The starting design is an 87-residue minibinder directed against cytochrome c-550 PedF from Pseudomonadota. Every structure and outcome described here is a computational prediction, and no binding measurements are involved.

Target sequence: MKIARPLIAALALALAGSAFAHGDMAPQAVDTHTLPQLGDKPLDDNPYSPTGSKASANGEAVRIGSSAYNANCARCHGLEAKSGGIAPDLRKLNADCGDAKKPDKACMAEMDQYFLATVMQGRTRDGRVYMPPFKEIFTQEAIWAIRSYVDTKKPD

Starting binder sequence: GLSLEEIRQHAENVSQFAFQQPNPIFDEILKQNLINLAVRAGEYADELVEQFKAIGEQYAEELSEEEEELFEEMIEDIEEAIERARQ

Modelled complex:
């Protein structure tokens, strides 16, 4: 009978160890070394956008942004930015900026600034955290990567 | 589309966050996210609920009696929403 293998005992020990490990769901750092580096001064708009100053990095930014979004944002904003209803639907950030194929550039820059500020500062109302701040964990490269990913998601 | 593994990993991340940092505002947001995910998961919805319960058992010693009651109510709400969606 094959049931009495050492693998069963090893698995039980691993589960017991996991039960002690952590309650730390702090935001996870994002590795952005493959993106053009932007320095410490926040930019006014997303350089990694398809029309931005670093547009050739858009594909890489979307890839990194997808991973960072899933690790840090999706738990509240939903997979593929499909919100469960209480957290804002991030697919709608650009909704008032006109035609998705030719959006108003000034409107897009306003949404970029809003996105950067909100992600860095979080949202608190009446002493309660509605969205945690990420300024201590995310560089602006990470935030612009996430913005690039979110912008690939269209409303229904 | 989403793969089963992506859905399972996401539900795990949401559940870990809910149990590690109890907060009434996040609990409601996370509950609605889990309901929406379970409805999108279709035939895997019951598995996702059982995964949420199992993760909650890992944190049982860290939850106050009041927090345990809130999570039991959350589970009931999720199960009711899934049942309603299947009708």
């Amino acid at each position: 009978m094959k049931i009495a293998r050492p693998l069963i005992a090893a698995l039980a020990l691993a589960l017991a160890g996991s039960a002690f490990a952590h309650g730390d769901m702090a935001p996870q750092a994002v590795d952005t070394h493959t993106l053009p580096q932007l320095g410490d001064k926040p930019l006014d708009d997303n350089p990694y956008s398809p029309t931005g100053s670093k547009a050739s990095a858009n594909g890489e930014a979307v890839r990194i942004g997808s991973s960072a979004y899933n690790a840090n944002c999706a738990r509240c904003h939903g997979l593929e930015a499909k919100s469960g209803g209480i957290a804002p639907d991030l697919r709608k950030l650009n909704a008032d900026c006109g035609d998705a194929k030719k959006p108003d550039k000034a409107c897009m820059a306003e949404m970029d600034q809003y996105f950067l500020a909100t992600v860095m500062q979080g949202r608190t109302r009446d002493g309660r955290v509605y969205m945690p701040p990420f300024k201590e964990i995310f560089t602006q490269e990470a935030i612009w990567a996430i913005r690039s990913y979110v912008d690939t998601k269209k409303p229904d | 589309g989403l793969s089963l593994e992506e859905i399972r990993q996401h539900a795990e991340n949401v559940s870990q966050f809910a149990f590690q940092q109890p907060n009434p505002i996040f609990d409601e947001i996370l509950k609605q996210n889990l309901i929406n995910l379970a409805v999108r998961a279709g035939e895997y919805a019951d598995e996702l609920v059982e995964q949420f319960k199992a993760i909650g058992e890992q944190y049982a010693e860290e939850l106050s009696e009041e927090e345990e009651e809130l999570f039991e109510e959350m589970i009931e709400d999720i199960e009711e929403a899934i049942e309603r969606a299947r009708q």

The binder rests against the target mainly through its first two helices. From helix 1, His10, Val14 and Phe17 cover the target's Ala74, Arg75 and Leu79, while Gln16, Phe17 and Gln20 meet its Met25. In helix 2, Ile25 and Phe26 lie against the target stretch from Arg128 to Pro132, and Glu28, Ile29 and Gln32 gather around target Ile86. Further along, the binder's Asn33, Asn36 and Arg40 form hydrogen bonds to the target backbone. Arg40 also makes a salt bridge with target Glu80, which the binder's Leu2 touches as well.

Each variant is built on and compared with the template, meaning the best design so far. Replacements always refer to binder positions.

## Variant 1: F19Y+S64E

F19Y+S64E is predicted to improve binding and becomes the template. Phe19, in helix 1, has no lasting contact with the target, whereas Tyr19 touches target Ala9 in a shifted pose. Position 64, in a loop, stays clear of the target as either serine or glutamate. The new contact may help, but the replacements arrive together, so neither can take the credit.

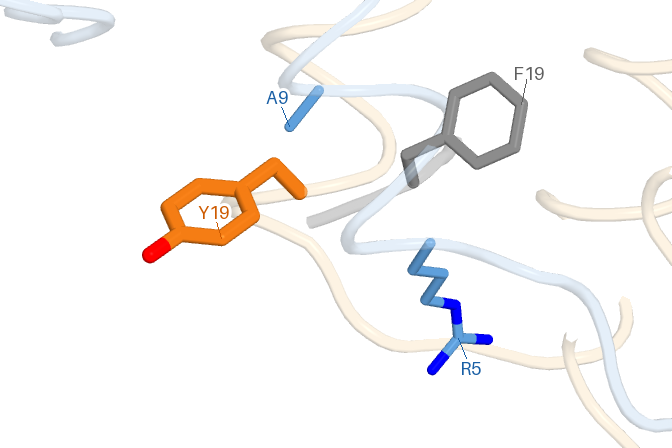
F19Y near target Arg5 and Ala9, with the old binder laid onto the new pose, the old side chain in gray, the new one in orange and target residues in blue. Each close-up shows one of several predicted models, with close polar atoms joined by dashes; the discussion ignores those that don't recur across predictions.

## Variant 2: L2F+F26Y

L2F+F26Y comes out behind in the prediction. In the template, Leu2 leans on target Leu79, and Phe26 lies against target Val129, Tyr130 and Pro132. The model cannot place the variant reliably, so its contacts are unknown. A bulkier ring at position 2 might crowd its site, or the added hydroxyl at 26 might suit a largely nonpolar patch poorly.

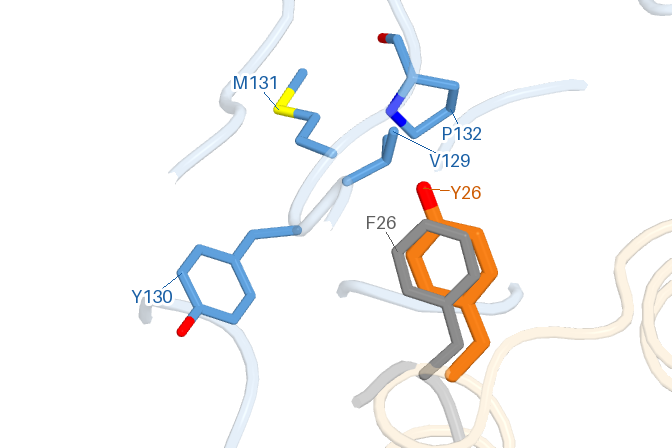
F26Y beside target Val129, Tyr130, Met131 and Pro132.

## Variant 3: Q16Y+R40L

With Q16Y+R40L, the binder is much less likely to bind, by the model, and its position becomes uncertain. Gln16 touches target Met25 in the template. Arg40 hydrogen-bonds to the backbone of target Leu79, pairs with Glu80 and lies against Lys82 despite their like charges. A leucine side chain can supply neither the hydrogen bond nor the salt bridge, which is a plausible cause, although Tyr16 may contribute.

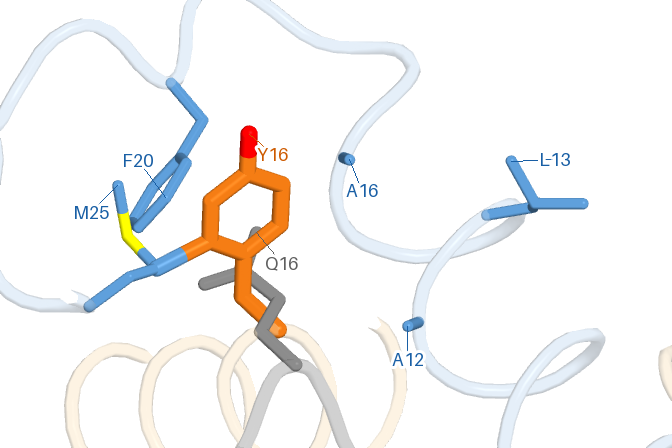
Q16Y with target Ala12, Leu13, Ala16, Phe20 and Met25.

## Variant 4: L30V+V39I

L30V+V39I is superior by the score, and both replacements enter the template. Leu30, in helix 2, rests on target Arg75, which the shorter Val30 only grazes. Neither valine nor isoleucine at 39 keeps a contact with the target. The pose shifts, and the binder's Gln32 now reaches target Gly84. The pair may let helix 2 settle more favorably, though their separate effects are unknown.

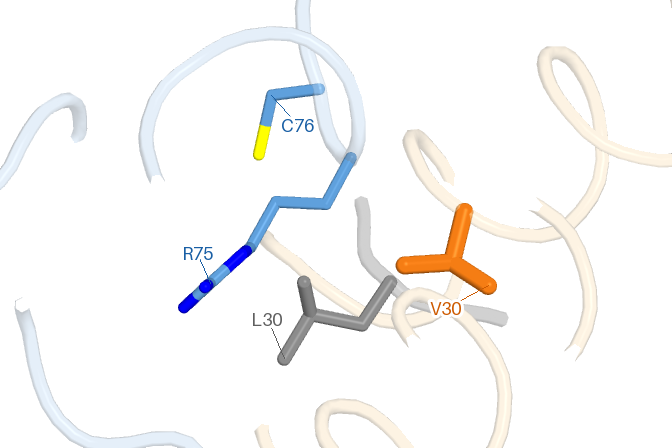
L30V next to target Arg75 and Cys76.

## Variant 5: N36D

N36D is predicted to weaken binding greatly. Asn36 in helix 2 sits against target Gly84, and with aspartate the model finds no dependable arrangement. The side chains are almost the same size, so the likely problem is chemical. Aspartate has no side-chain hydrogen bond donor, and its negative charge may be costly so close to the carbonyl oxygens of the target loop.

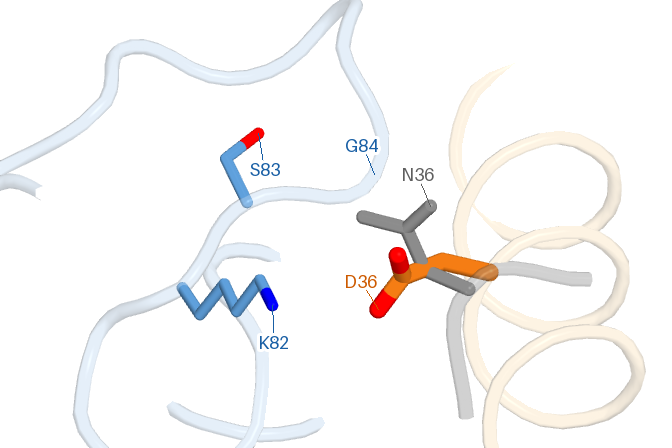
N36D beside target Lys82, Ser83 and Gly84.

## Variant 6: H10S

The prediction puts H10S behind the template. His10 in helix 1 spans target Ala74 and Leu79, whereas the small serine keeps only Leu79. Elsewhere, the binder's Phe17 gains target Cys76 and its Leu37 gains target Leu79, while Arg40 stops resting against target Lys82. These gains apparently do not make up for the surface that the histidine ring covers.

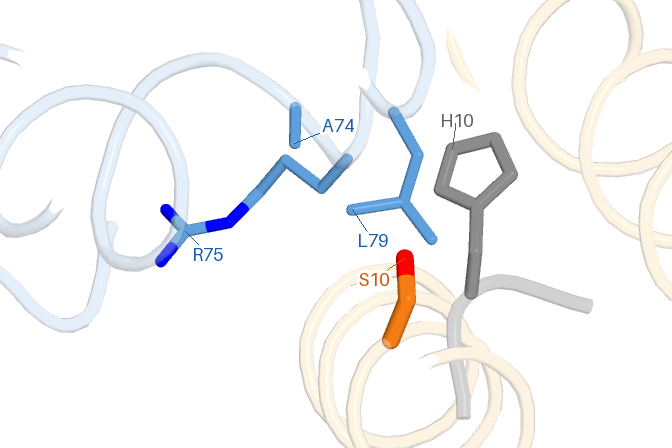
H10S with target Ala74, Arg75 and Leu79.

## Variant 7: R40N

R40N is far inferior by the score, and the complex is no longer modelled with confidence. Asparagine can donate hydrogen bonds, but it is neutral and much shorter than arginine. It cannot form the salt bridge with target Glu80 and probably falls short of the Leu79 backbone. This lone replacement suggests that losing Arg40 could be enough to explain variant 3.

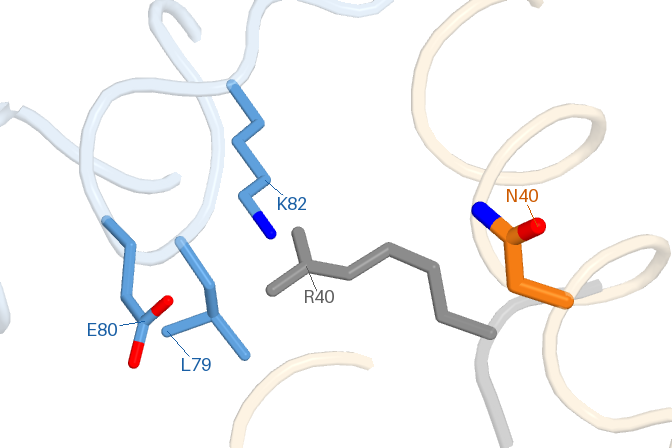
R40N facing target Leu79, Glu80 and Lys82.

## Variant 8: N33W

N33W is predicted to impair binding severely. Asn33, in the middle of the helix 2 contact face, hydrogen-bonds to the backbone of target Ala74 and Arg75. With tryptophan there, no trustworthy placement emerges. Such bonds need a donor at the proper distance and angle, and a large, rigid ring system is unlikely to fit where a small amide does.

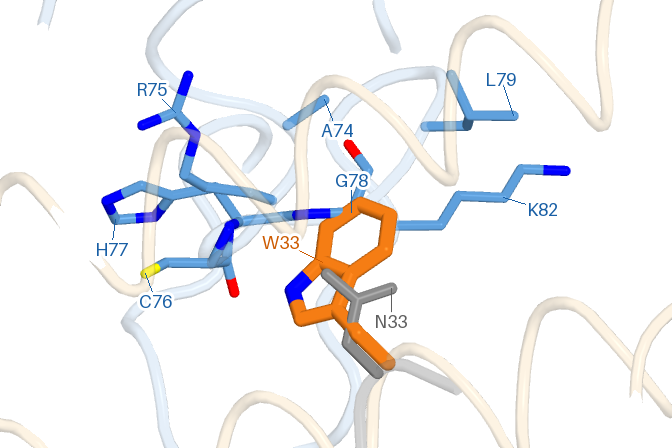
N33W laid onto the earlier design's pose, among target Ala74 through Leu79 and Lys82.

## Variant 9: N33Q

N33Q also comes out far behind in the prediction, with the binder's placement unresolved. Glutamine keeps the amide of asparagine and adds just one methylene group. That extra length may carry the amide past the backbone of target Ala74 and Arg75. Together with the tryptophan result, this suggests that position 33 depends on exact reach as well as polarity.

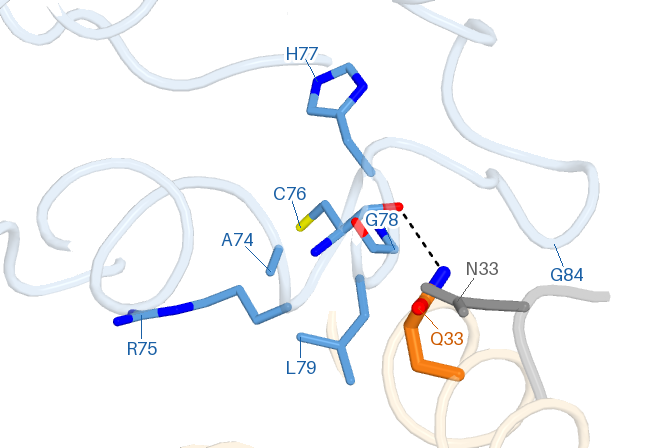
N33Q near target Ala74 through Leu79 and Gly84.

## Variant 10: V14Q+F17Y

By the model, V14Q+F17Y is much less likely to bind. Val14 and Phe17, about a turn apart in helix 1, both lie against target Arg75, and the variant yields no reliable contacts to compare. Arginine has a hydrocarbon stem and a flat head that can rest against nonpolar groups. Making both neighbors more polar may spoil that fit, but the blame cannot be divided.

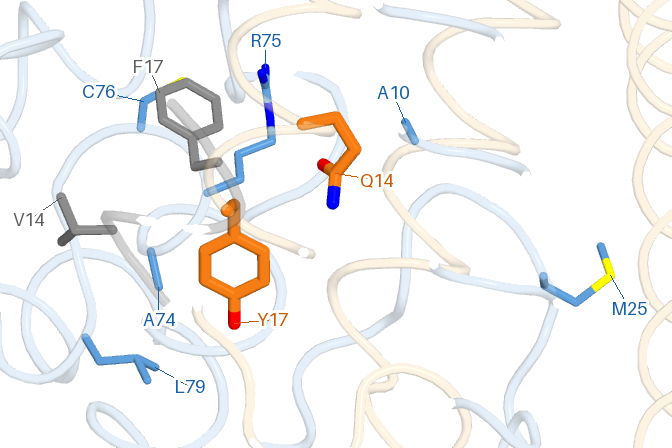
F17Y and V14Q with target Ala10, Met25, Ala74, Arg75, Cys76 and Leu79.

## Variant 11: H10M

A large loss of binding strength is predicted for H10M. His10 covers target Ala74 and Leu79, and the model cannot settle on a pose with methionine in its place. A hydrophobic chain might seem suited to those neighbors, yet the drop is greater than with serine. Size alone therefore does not explain this position, and the flat shape or polar nitrogens of histidine may matter.

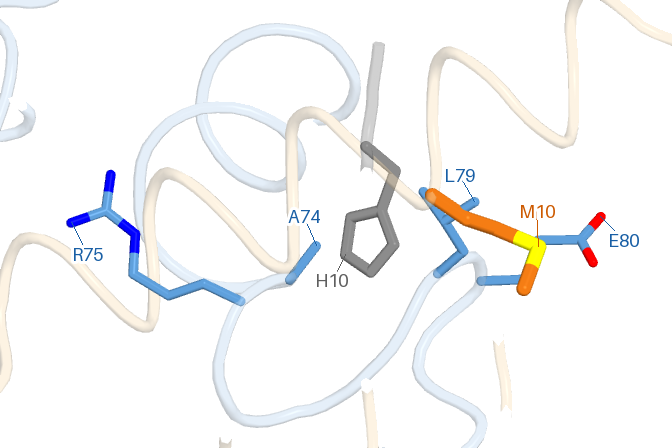
H10M laid onto the earlier design's pose, by target Ala74, Arg75, Leu79 and Glu80.

## Variant 12: F17S+E64N

F17S+E64N scores as far inferior and leaves the pose in doubt. Serine removes the ring that Phe17 sets against target Arg75, while Glu64 has no lasting target contact to lose. That makes position 17 the likelier cause, though neither replacement is tested alone.

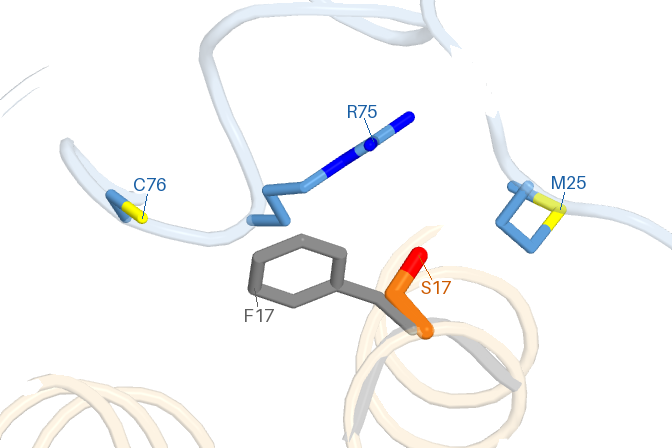
F17S laid onto the earlier design's pose, near target Met25, Arg75 and Cys76.

## Variant 13: I29L

I29L is predicted to weaken binding sharply. Ile29 in helix 2 fits against target Cys76 and Ile86, and the leucine variant cannot be positioned with any certainty. The two side chains are isomers of similar hydrophobicity, but isoleucine branches closer to the backbone. The result suggests that this site selects for shape.

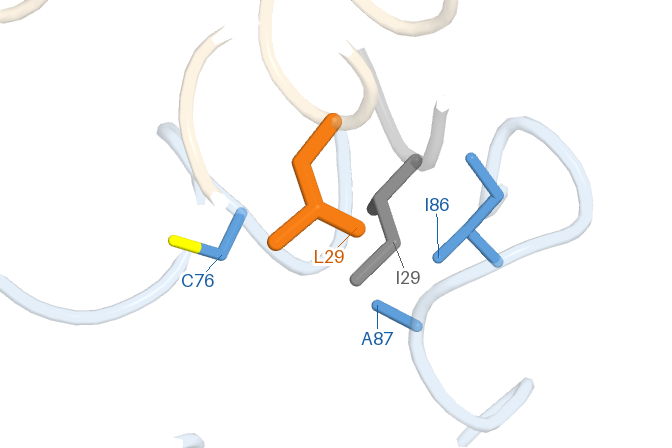
I29L against target Cys76, Ile86 and Ala87.

## Variant 14: A11L

A11L comes out far ahead in the prediction and becomes the template. Neither alanine nor leucine at this helix 1 position holds a contact with the target. The gains appear elsewhere, as the binder's Phe17 reaches target Cys76 and its Leu37 reaches target Leu79. Leucine may fill space within the binder and steady the helices that face the target. The same contacts appear with H10S, which falls behind, so they cannot explain the gain by themselves.

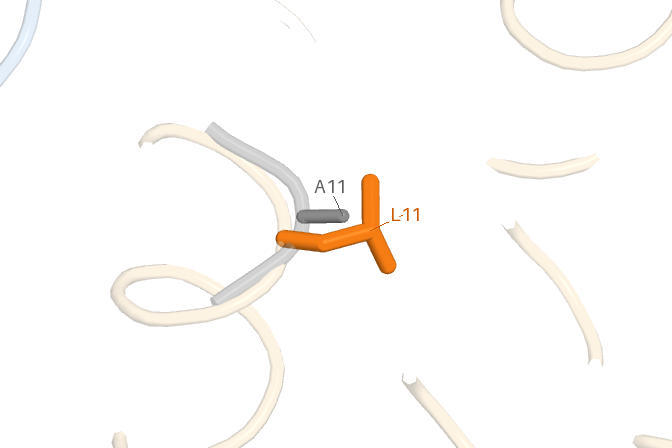
A11L, with no target residue close enough to be drawn.

## Variant 15: H10M+Q21E

H10M+Q21E is much less likely to bind, according to the model, which gives it no credible pose. The His10 contacts with target Ala74 and Leu79 are again at stake, while Gln21 lies in a loop without a stable target contact. Since H10M alone causes a large drop on the previous template, methionine is the probable cause, and the effect of Glu21 remains unknown.

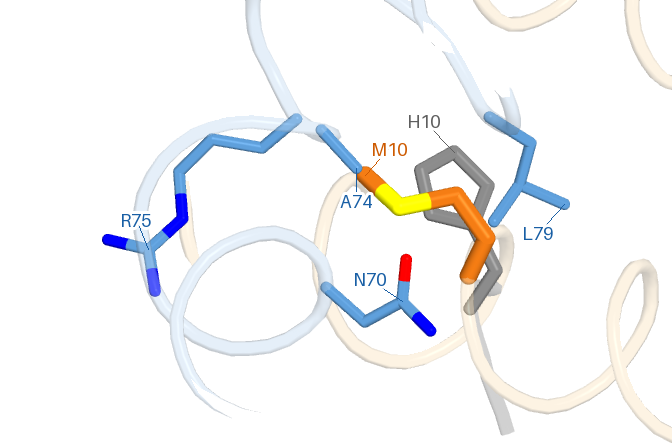
H10M laid onto the earlier design's pose, with target Asn70, Ala74, Arg75 and Leu79.

## Variant 16: L2I+R40E

L2I+R40E is predicted to impair binding greatly. Ile2 keeps the contacts of Leu2 with target Leu79 and Glu80. Glu40, however, loses the backbone hydrogen bond to target Leu79 and the salt bridge with Glu80, and merely brushes Lys82. The binder's Asn13 also loses a hydrogen bond to the backbone of target Ala71, and the Phe17 contact with Cys76 and the Leu37 contact with Leu79 disappear.

The charge reversal is the likelier cause, in line with the other replacements at 40. Although glutamate could in principle pair with target Lys82, the arginine interactions appear to be worth more.

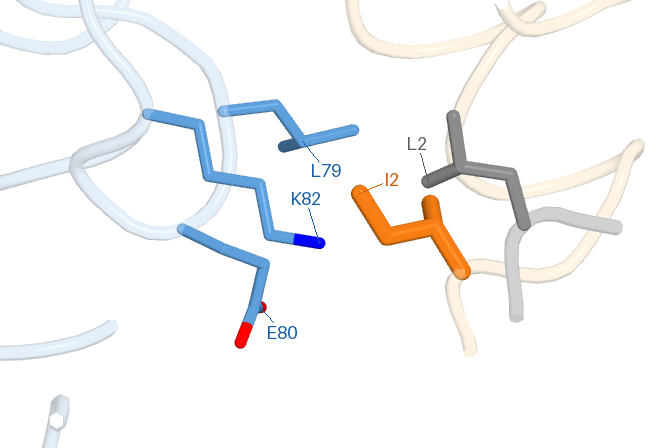
L2I near target Leu79, Glu80 and Lys82, with the old binder laid onto the new pose.

## Variant 17: L2N

L2N falls far behind in the prediction, with no secure placement on the target. Leu2, in the loop at the binder's N terminus, covers target Leu79 and touches Glu80. Asparagine is roughly similar in shape but polar, so it probably makes a poor partner for the target's leucine.

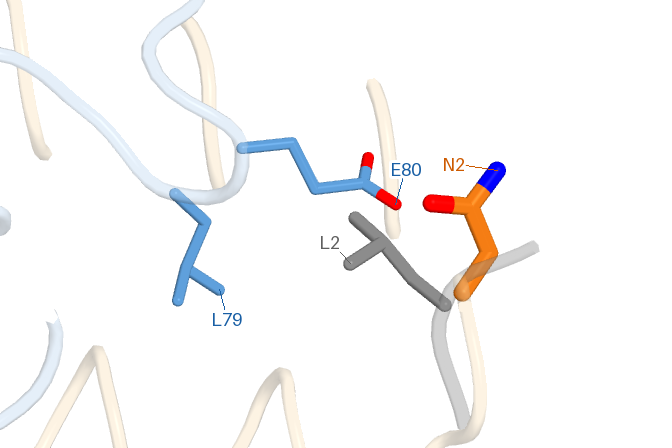
L2N laid onto the earlier design's pose, beside target Leu79 and Glu80.

## Variant 18: Q32K

Q32K leaves predicted binding essentially unchanged, and the template is kept. Lys32 lies against target Gly84 and Ile86 just as Gln32 does, and the binder's Asn36 gains a hydrogen bond to the backbone of target Lys82. Both side chains at 32 have a hydrocarbon stem, which may supply the contact regardless of the group at the tip.

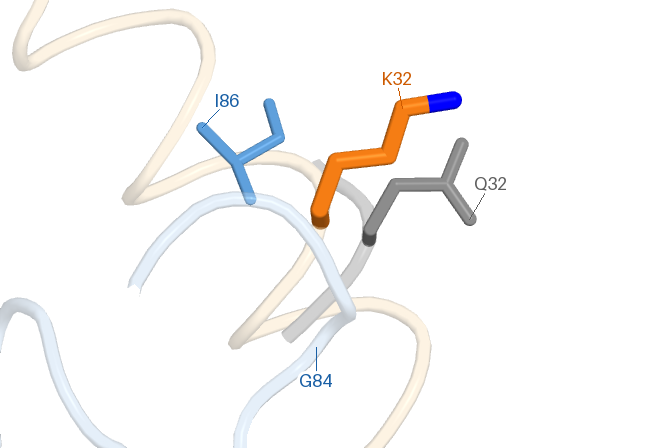
Q32K alongside target Gly84 and Ile86.

## The resulting design

The best design overall is variant 14, which carries A11L+F19Y+L30V+V39I+S64E. It comes out far ahead of the starting design in the prediction, and its interface is modelled with confidence.

Final binder sequence: GLSLEEIRQHLENVSQFAYQQPNPIFDEIVKQNLINLAIRAGEYADELVEQFKAIGEQYAEELEEEEEELFEEMIEDIEEAIERARQ

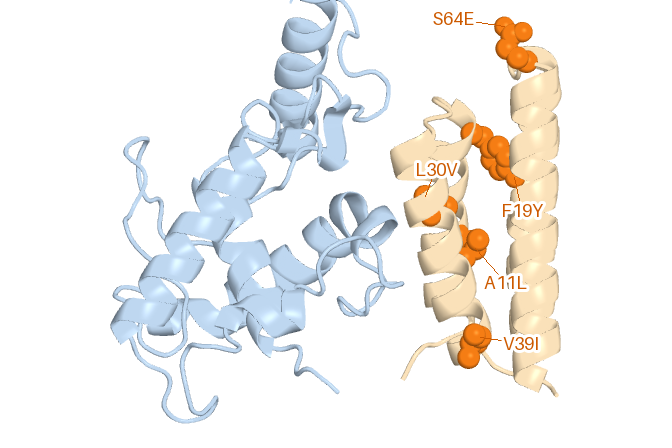
The whole final complex, with the target in pale blue, the binder in pale orange and side chains that differ from the start as orange spheres.

## What this target asks of a binder

The predictions favor polar side chains of precise length along the target backbone. In the final model, the binder's Asn33 hydrogen-bonds to the backbone of target Arg75, Cys76 and Gly84, and its Asn13 bonds to the Ala71 backbone and to Arg75. Arg40 supplies the long, positive side chain that reaches the target's Leu79 backbone and Glu80. Neutral Asn36 is preferred to aspartate beside target Gly84.

Around these, the model favors closely fitted surfaces: the binder's His10 over target Ala74 and Leu79, Ile29 against Cys76 and Ile86, and nonpolar Leu2 beside Leu79. Val14 and Phe17 at target Arg75, and Phe26 near target Tyr130, also seem worth keeping, though that evidence comes from paired replacements. Binder position 32 accepts either glutamine or lysine.

The changes to avoid, by these predictions, are a larger side chain at 33, a negative charge at 36, loss of arginine at 40, serine or methionine at 10, asparagine at 2, and even leucine at 29. The gains come from positions at the edge of the interface or away from it, most clearly leucine at 11. The predictions thus favor preserving the central contacts and refining the residues that support them.